The target, a TNase-like domain-containing protein, has this sequence: MTNMKTATVVQVIDGKSFRLRTDAILVIDGLNIPERGTEGAKKAQEKLEELVLKKKISYETTTWDALGRTNAKIYLDELDIKEAMEAFLRTL

We start from this helical minibinder of 76 residues: SREEERRLVRRARRLLRAARRAARYKAFLSSREREALLRIYYRELRSIGGQREYVDKNPELKELVEEIGKALHDLA

Predicted structure:
């Protein structure tokens, strides 16, 4: 059974994680980004900001971790954000 | 310590009860009220979950953290 929710993104933390207005922290399930501190990691964060920051996204949680972050599938309208990020990252 | 671990379990149980109660009464909360509660509860969940030494090694605590997360998702 689908448990899809919506929320506004208030902060992008890095190229695969962001914080919602509810203070939940979501991690894009299955997305691999370049190592922290590299130009690729900076570009990944900037692209994710372009895609989702200050926008209302749809999400469905997949797994929970002990740090209170939630792995999730993320959509903006019908756009799969993992797929959009992967396409962008292939251009680097 | 064992005492710190017991205190974490009590905190987690208390948070789970609060989260489930709020989710049960979701229909009587405005969007703004739900957001305010979620901000409080997610912060507490991360505080408990950040005690990795205990959470990683205590199955009950790990399960409680997971159940809290599910309840907060329902409340959202």
């Amino acid at each position: 059974m689908t448990n899809m929710k919506t929320a506004t993104v208030v902060q992008v933390i890095d190229g695969k994680s962001f914080r919602l207005r509810t203070d939940a922290i979501l991690v894009i399930d299955g997305l691999n980004i370049p190592e922290r501190g590299t130009e690729g990691a900076k570009k990944a964060q900037e692209k994710l900001e372009e895609l989702v920051l200050k926008k209302k996204i749809s999400y469905e949680t997949t797994t929970w971790d002990a740090l209170g972050r939630t792995n999730a599938k993320i959509y903006l309208d019908e756009l799969d954000i993992k797929e959009a990020m992967e396409a962008f990252l292939r251009t680097l | 310590s064992r005492e710190e671990e017991r205190r974490l379990v009590r905190r987690a149980r208390r948070l789970l009860r609060a989260a489930r109660r709020a989710a049960r009464y979701k229909a009587f909360l405005s969007s703004r009220e739900r957001e305010a509660l979620l901000r409080i509860y997610y912060r507490e969940l991360r505080s408990i979950g950040g005690q990795r030494e205990y959470v990683d090694k205590n199955p009950e605590l790990k399960e409680l953290v997971e159940e809290i997360g599910k309840a907060l998702h329902d409340l959202a």

The site we will look at on the target takes Lys5, Asp23, Ala24, Ile25, Tyr59, Thr61, Trp64, Asp65 and Gly68 from strands, and Arg21, Thr22, Ala66 and Leu67 from loops. All structures and outcomes here are computed, not measured. Each step is compared with the template, the best design so far. At the outset that is the starting binder, which has no reliable placement on the target.

We begin in the binder's helix 4 with K70H, where the lysine has no known partner. A note on K70H: predicted binding goes down. The variant cannot be placed reliably either, so contacts offer no explanation.

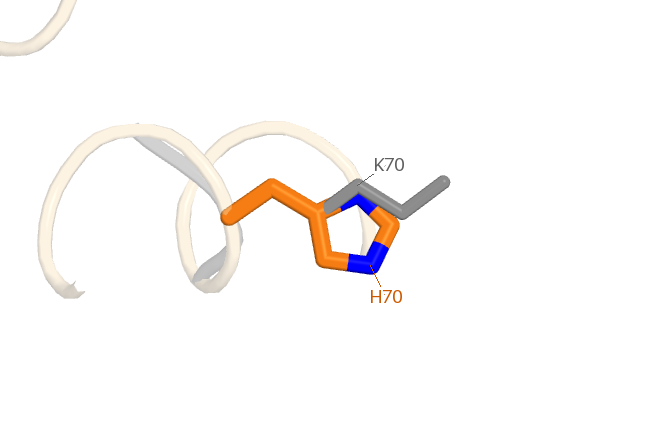
K70H, with the old binder laid onto the new pose and no target residue near enough to draw; in close-ups the old side chain is gray, the new one orange and target residues blue. In every panel, a dashed line is a polar contact in that particular model; the text follows the consensus of the predictions, so the two can differ.

In helix 2, E35M replaces a glutamate, also without assignable contacts. There is reason to expect that E35M makes binding weaker. A charge has gone, but the pose is too uncertain to say whether that matters.

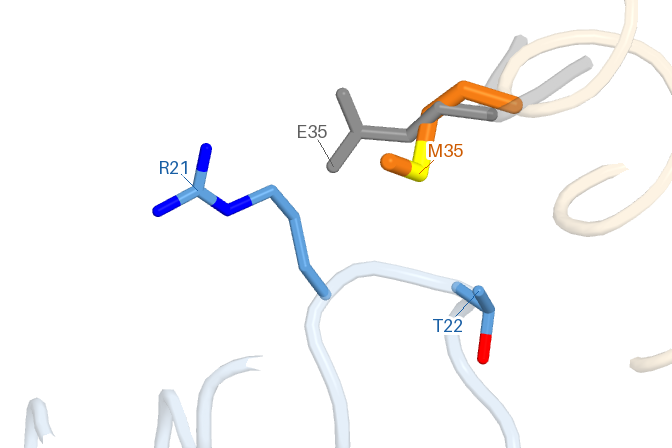
E35M, with target Arg21 and Thr22.

Y42M exchanges a helix 2 tyrosine, its partners unknown, for a flexible chain. In the Y42M variant, predicted recognition of the target is poorer. Again, no dependable pose emerges.

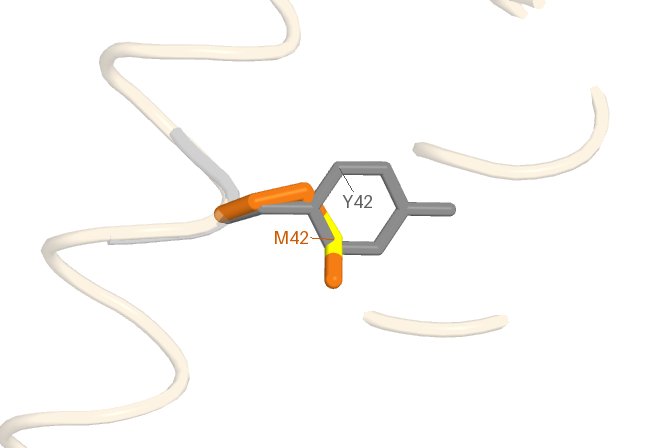
Y42M, with the old binder laid onto the new pose and no target residue in range.

E35K reverses the charge of the binder's still unplaced Glu35. E35K is predicted to weaken binding. We cannot assign the lysine any contacts.

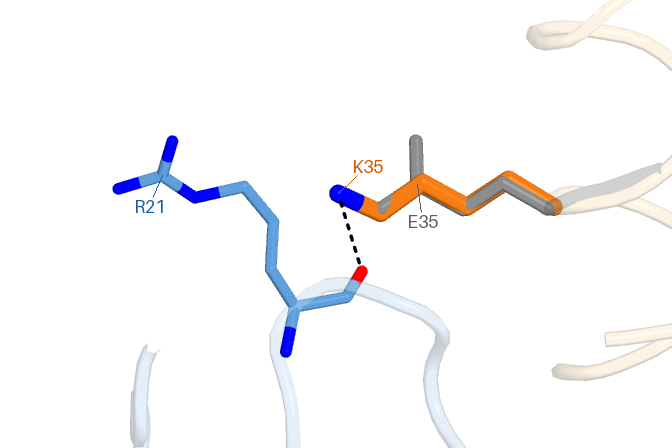
E35K and target Arg21, with the old binder laid onto the new pose.

L38Y puts a ring in place of a helix 2 leucine with no established contacts. A note on L38Y: computed binding drops. The docking remains unsettled, leaving the cause open.

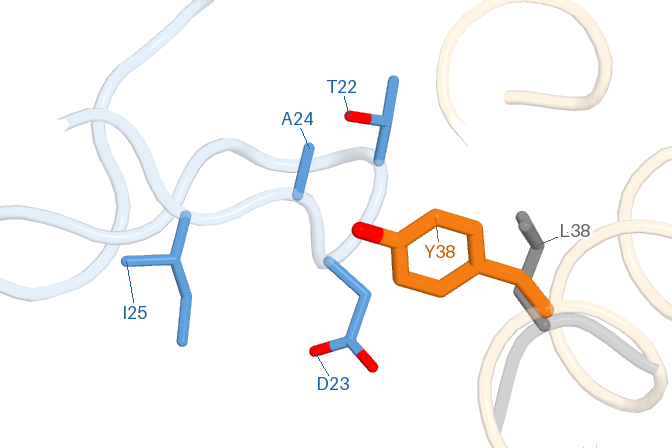
L38Y and target Thr22, Asp23, Ala24 and Ile25, with the old binder laid onto the new pose.

E35R returns to binder Glu35, whose partners are still unknown. We can expect E35R to make binding weaker, again without a trustworthy pose. Methionine, lysine and arginine all fall short, which tentatively suggests that the negative charge is useful.

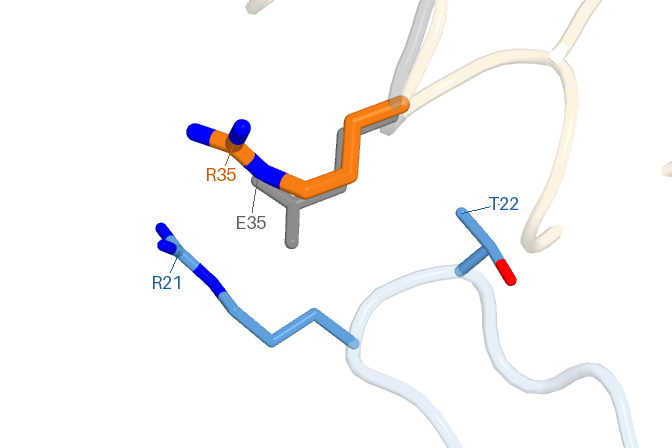
E35R, with target Arg21 and Thr22.

Y42D swaps the binder's unplaced Tyr42 for a short acid. In this variant, modelled recognition is poorer. Both replacements remove the ring, but without a firm pose that is only a clue.

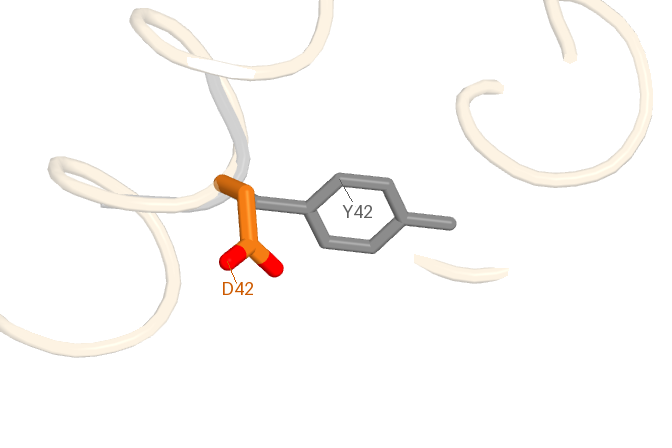
Y42D, with the old binder laid onto the new pose and no target residue in range.

Back in helix 4, H73D replaces a histidine with no defined contacts. H73D is predicted to strengthen binding, and a credible pose appears. Binder Asp73 forms a salt bridge with target Lys5, hydrogen-bonds to Thr61, and rests against Thr61 and Trp64. A carboxylate can serve both an amine and a hydroxyl, which probably anchors the helix. H73D enters the template.

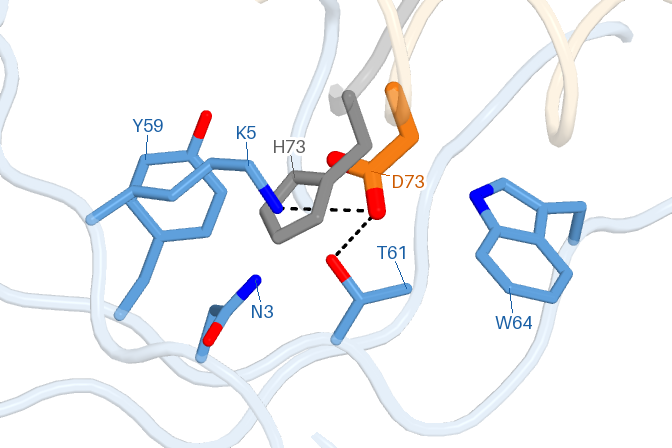
H73D, with target Asn3, Lys5, Tyr59, Thr61 and Trp64.

V65Q alters a helix 4 valine that lies against target Ala66. A note on V65Q: predicted binding falls. The pose becomes uncertain again, perhaps because a longer, polar side chain suits that small nonpolar contact poorly.

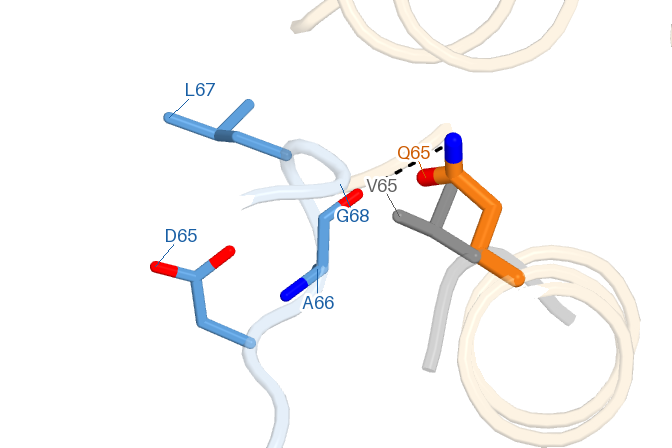
V65Q, with target Asp65, Ala66, Leu67 and Gly68.

L45Y changes a helix 2 leucine that sits against target Gly68. There is reason to expect weaker binding from L45Y. The tyrosine touches the same glycine and gains no partner. Glycine offers only backbone, so a rigid ring may be harder to accommodate there.

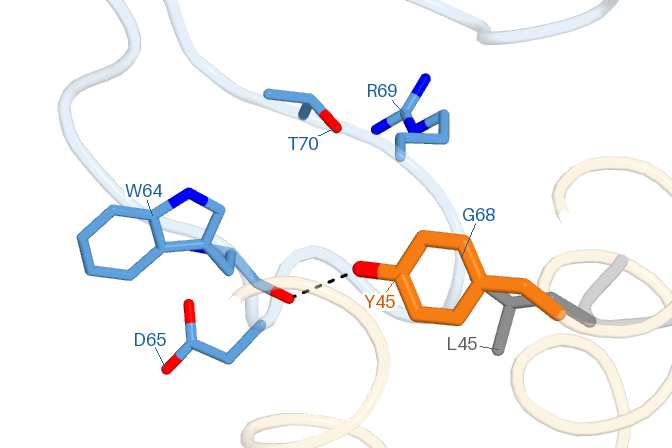
L45Y, with target Trp64, Asp65, Gly68, Arg69 and Thr70.

K70I revisits binder Lys70, which now lies along target Trp64. In the K70I variant, predicted recognition is poorer. Isoleucine only grazes the tryptophan. Elsewhere, binder Arg43 loses its salt bridge to target Asp23, and binder Glu66 loses touch with target Asp65. Lysine's long, flexible chain probably reaches the ring better than a shorter side chain can.

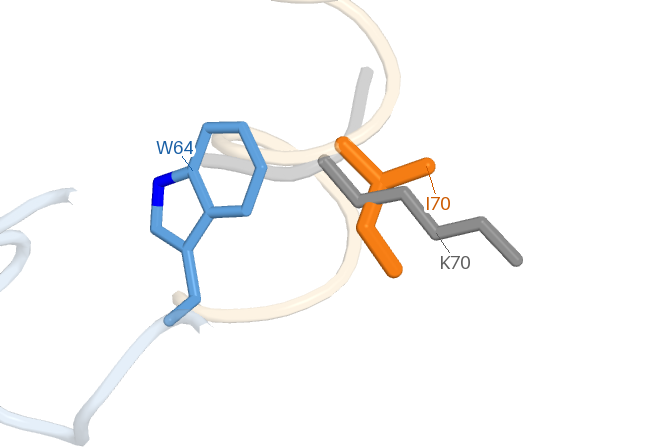
K70I, with target Trp64.

One turn away, E66I replaces the binder glutamate that rests against target Asp65. E66I is predicted to strengthen binding greatly. Isoleucine keeps that contact and adds target Trp64. The likely benefit is twofold: an acid no longer faces an acid, and a hydrophobic group meets the indole ring. E66I joins H73D in the template.

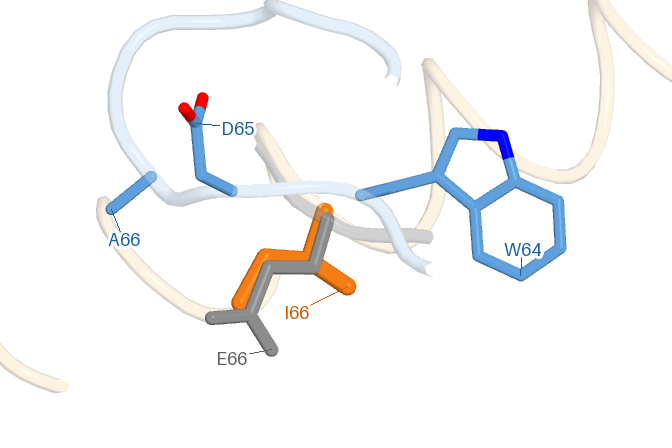
E66I, with target Trp64, Asp65 and Ala66.

L38I rearranges the binder leucine now seen against target Thr22. A note on L38I: predicted binding drops sharply. No reliable pose survives. The two residues are isomers, so shape is the likely issue: isoleucine branches nearer the backbone and suits a helix less well. With tyrosine also unfavorable, leucine seems a particular fit.

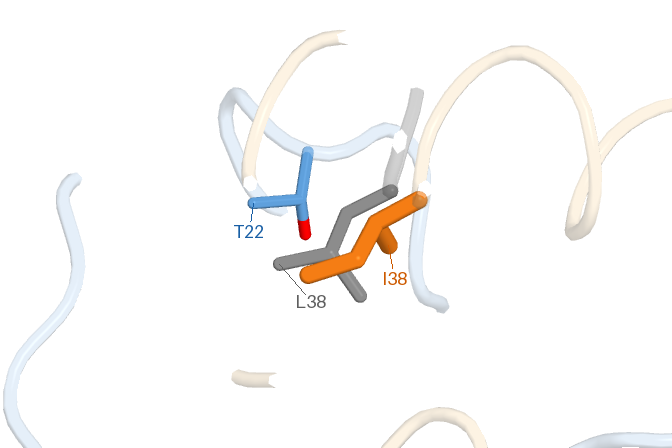
L38I, with target Thr22.

In helix 3, V55E replaces a valine touching target Ala66. We can expect V55E to make binding neither stronger nor weaker. The glutamate meets target Leu67 instead, while binder Ala76 loses its contact with target Lys5. The position appears tolerant, and the template keeps valine.

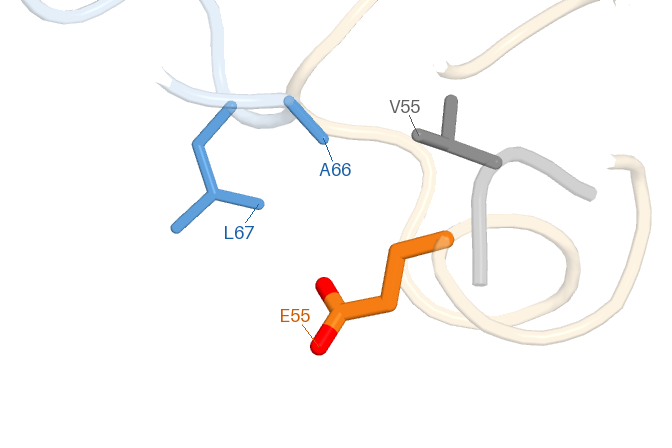
V55E, with target Ala66 and Leu67.

R46Q changes a busy residue in helix 2. Binder Arg46 makes a salt bridge to target Asp23, hydrogen-bonds to its backbone and touches Ile25, while lying near the like charge of Arg19. In the R46Q variant, predicted recognition is better. Glutamine keeps target Ile25 and hydrogen-bonds to the backbone of Gly68, although the Asp23 links go and binder Val55 leaves target Ala66. Relief from repulsion and the new hydrogen bond plausibly outweigh those losses. We carry R46Q forward.

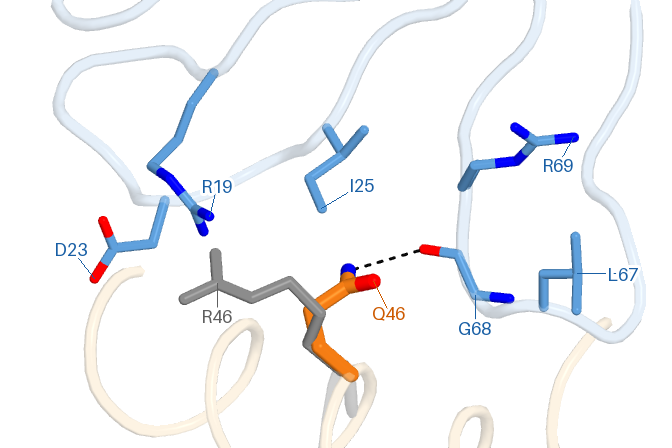
R46Q, with target Arg19, Asp23, Ile25, Leu67, Gly68 and Arg69.

At the binder's C-terminus, A76K replaces an alanine that just brushes target Lys5 and Tyr59. A76K is predicted to weaken binding severely. The binder can no longer be placed with confidence. A long, positive side chain may crowd this spot or repel target Lys5, the partner of binder Asp73.

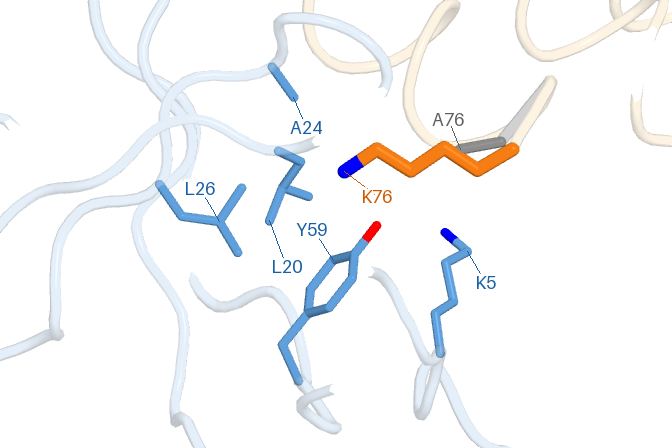
A76K and target Lys5, Leu20, Ala24, Leu26 and Tyr59, with the variant laid onto the earlier design's pose.

E63Q neutralizes a helix 4 glutamate that has no lasting contact with the target. A note on E63Q: predicted binding stays about the same. Glutamine finds no steady partner either, so this charge seems to matter little. The template is unchanged.

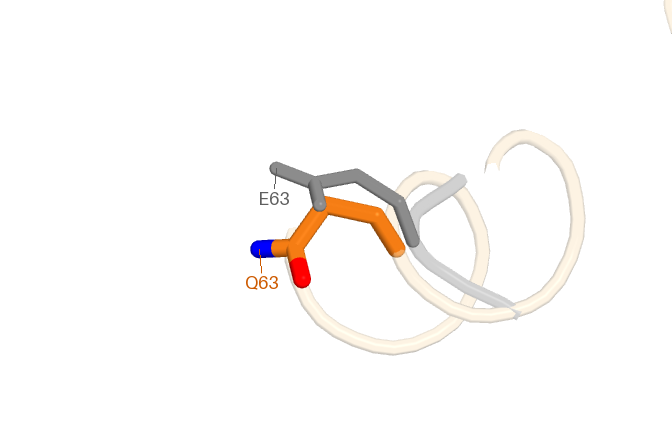
E63Q, with no target residue near enough to draw.

L45F returns to the binder leucine against target Gly68. There is reason to expect that L45F makes binding much weaker. Phenylalanine still touches the glycine. Both aromatics fare worse than leucine, which points to ring bulk or shape, though the contacts do not explain the size of this loss.

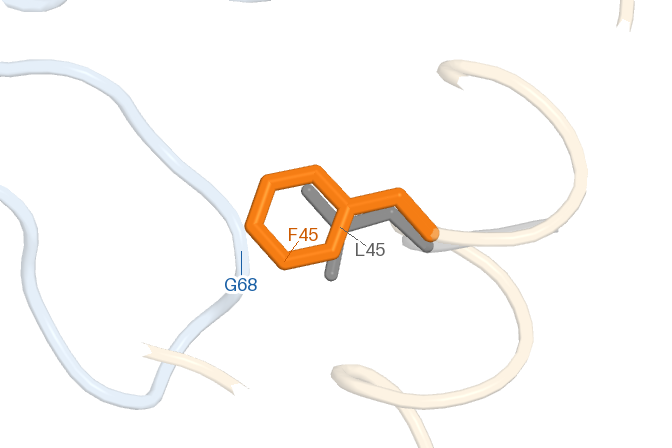
L45F, with target Gly68.

G49A adds a methyl group in helix 2, where the binder's glycine only skims target Ala66 and Leu67. In the G49A variant, predicted recognition is better. Alanine settles against target Leu67, probably filling a small gap, and it may also steady the helix. G49A goes into the template.

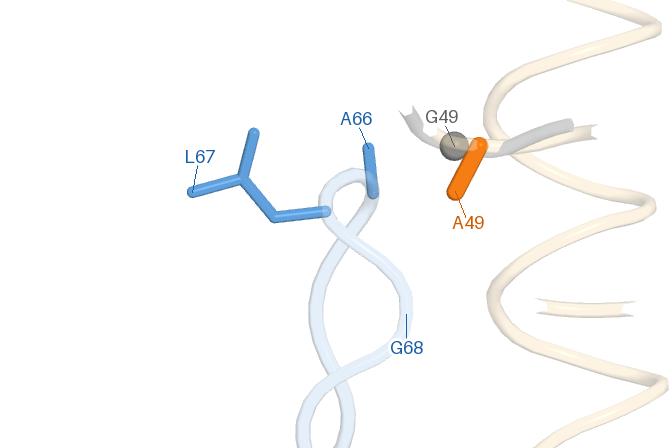
G49A, with target Ala66, Leu67 and Gly68.

The best design overall is therefore R46Q/G49A/E66I/H73D. Its predicted binding is far better than that of the start, and its modelled interface is a confident one.

Here is its sequence: SREEERRLVRRARRLLRAARRAARYKAFLSSREREALLRIYYRELQSIAGQREYVDKNPELKELVIEIGKALDDLA

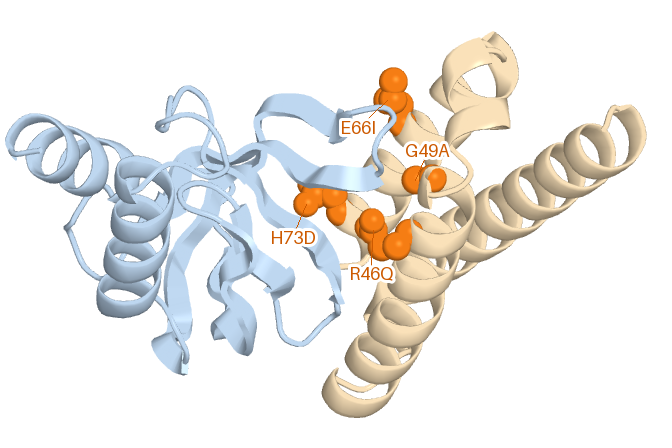
The whole final complex, with the target pale blue, the binder pale orange and the side chains that differ from the start as orange spheres.

So what does this target want? The predictions favor an interface carried mainly by the binder's helices 2 and 4. On helix 4, they favor a short acid at 73 for target Lys5 and Thr61, a hydrophobic residue at 66 and a long lysine at 70 for target Trp64, and a compact valine at 65 for target Ala66. Binder Gly69 also hydrogen-bonds to Trp64 through its backbone, though no substitution tests it.

On helix 2, they favor leucine at 38 and 45, against target Thr22 and Gly68, a neutral amide at 46 for the backbone of target Gly68, and alanine at 49 for target Leu67. Binder Glu35 pairs with target Arg21, and binder Tyr42 covers target Thr22 to Ala24. Both look worth keeping, although their replacements were judged without a reliable pose. Untested support comes from binder Arg39 and Arg52, which hydrogen-bond to the target backbone, from binder Arg43, paired with target Asp23, and from binder Lys62, against target Ala66.

The predictions argue against aromatic rings at binder position 45, isoleucine at 38 or 70, and glutamine at 65. They also disfavor like charges close together: an acid at 66 beside target Asp65, arginine at 46 near target Arg19, and probably lysine at 76 near target Lys5. Binder positions 55 and 63 appear to leave some freedom.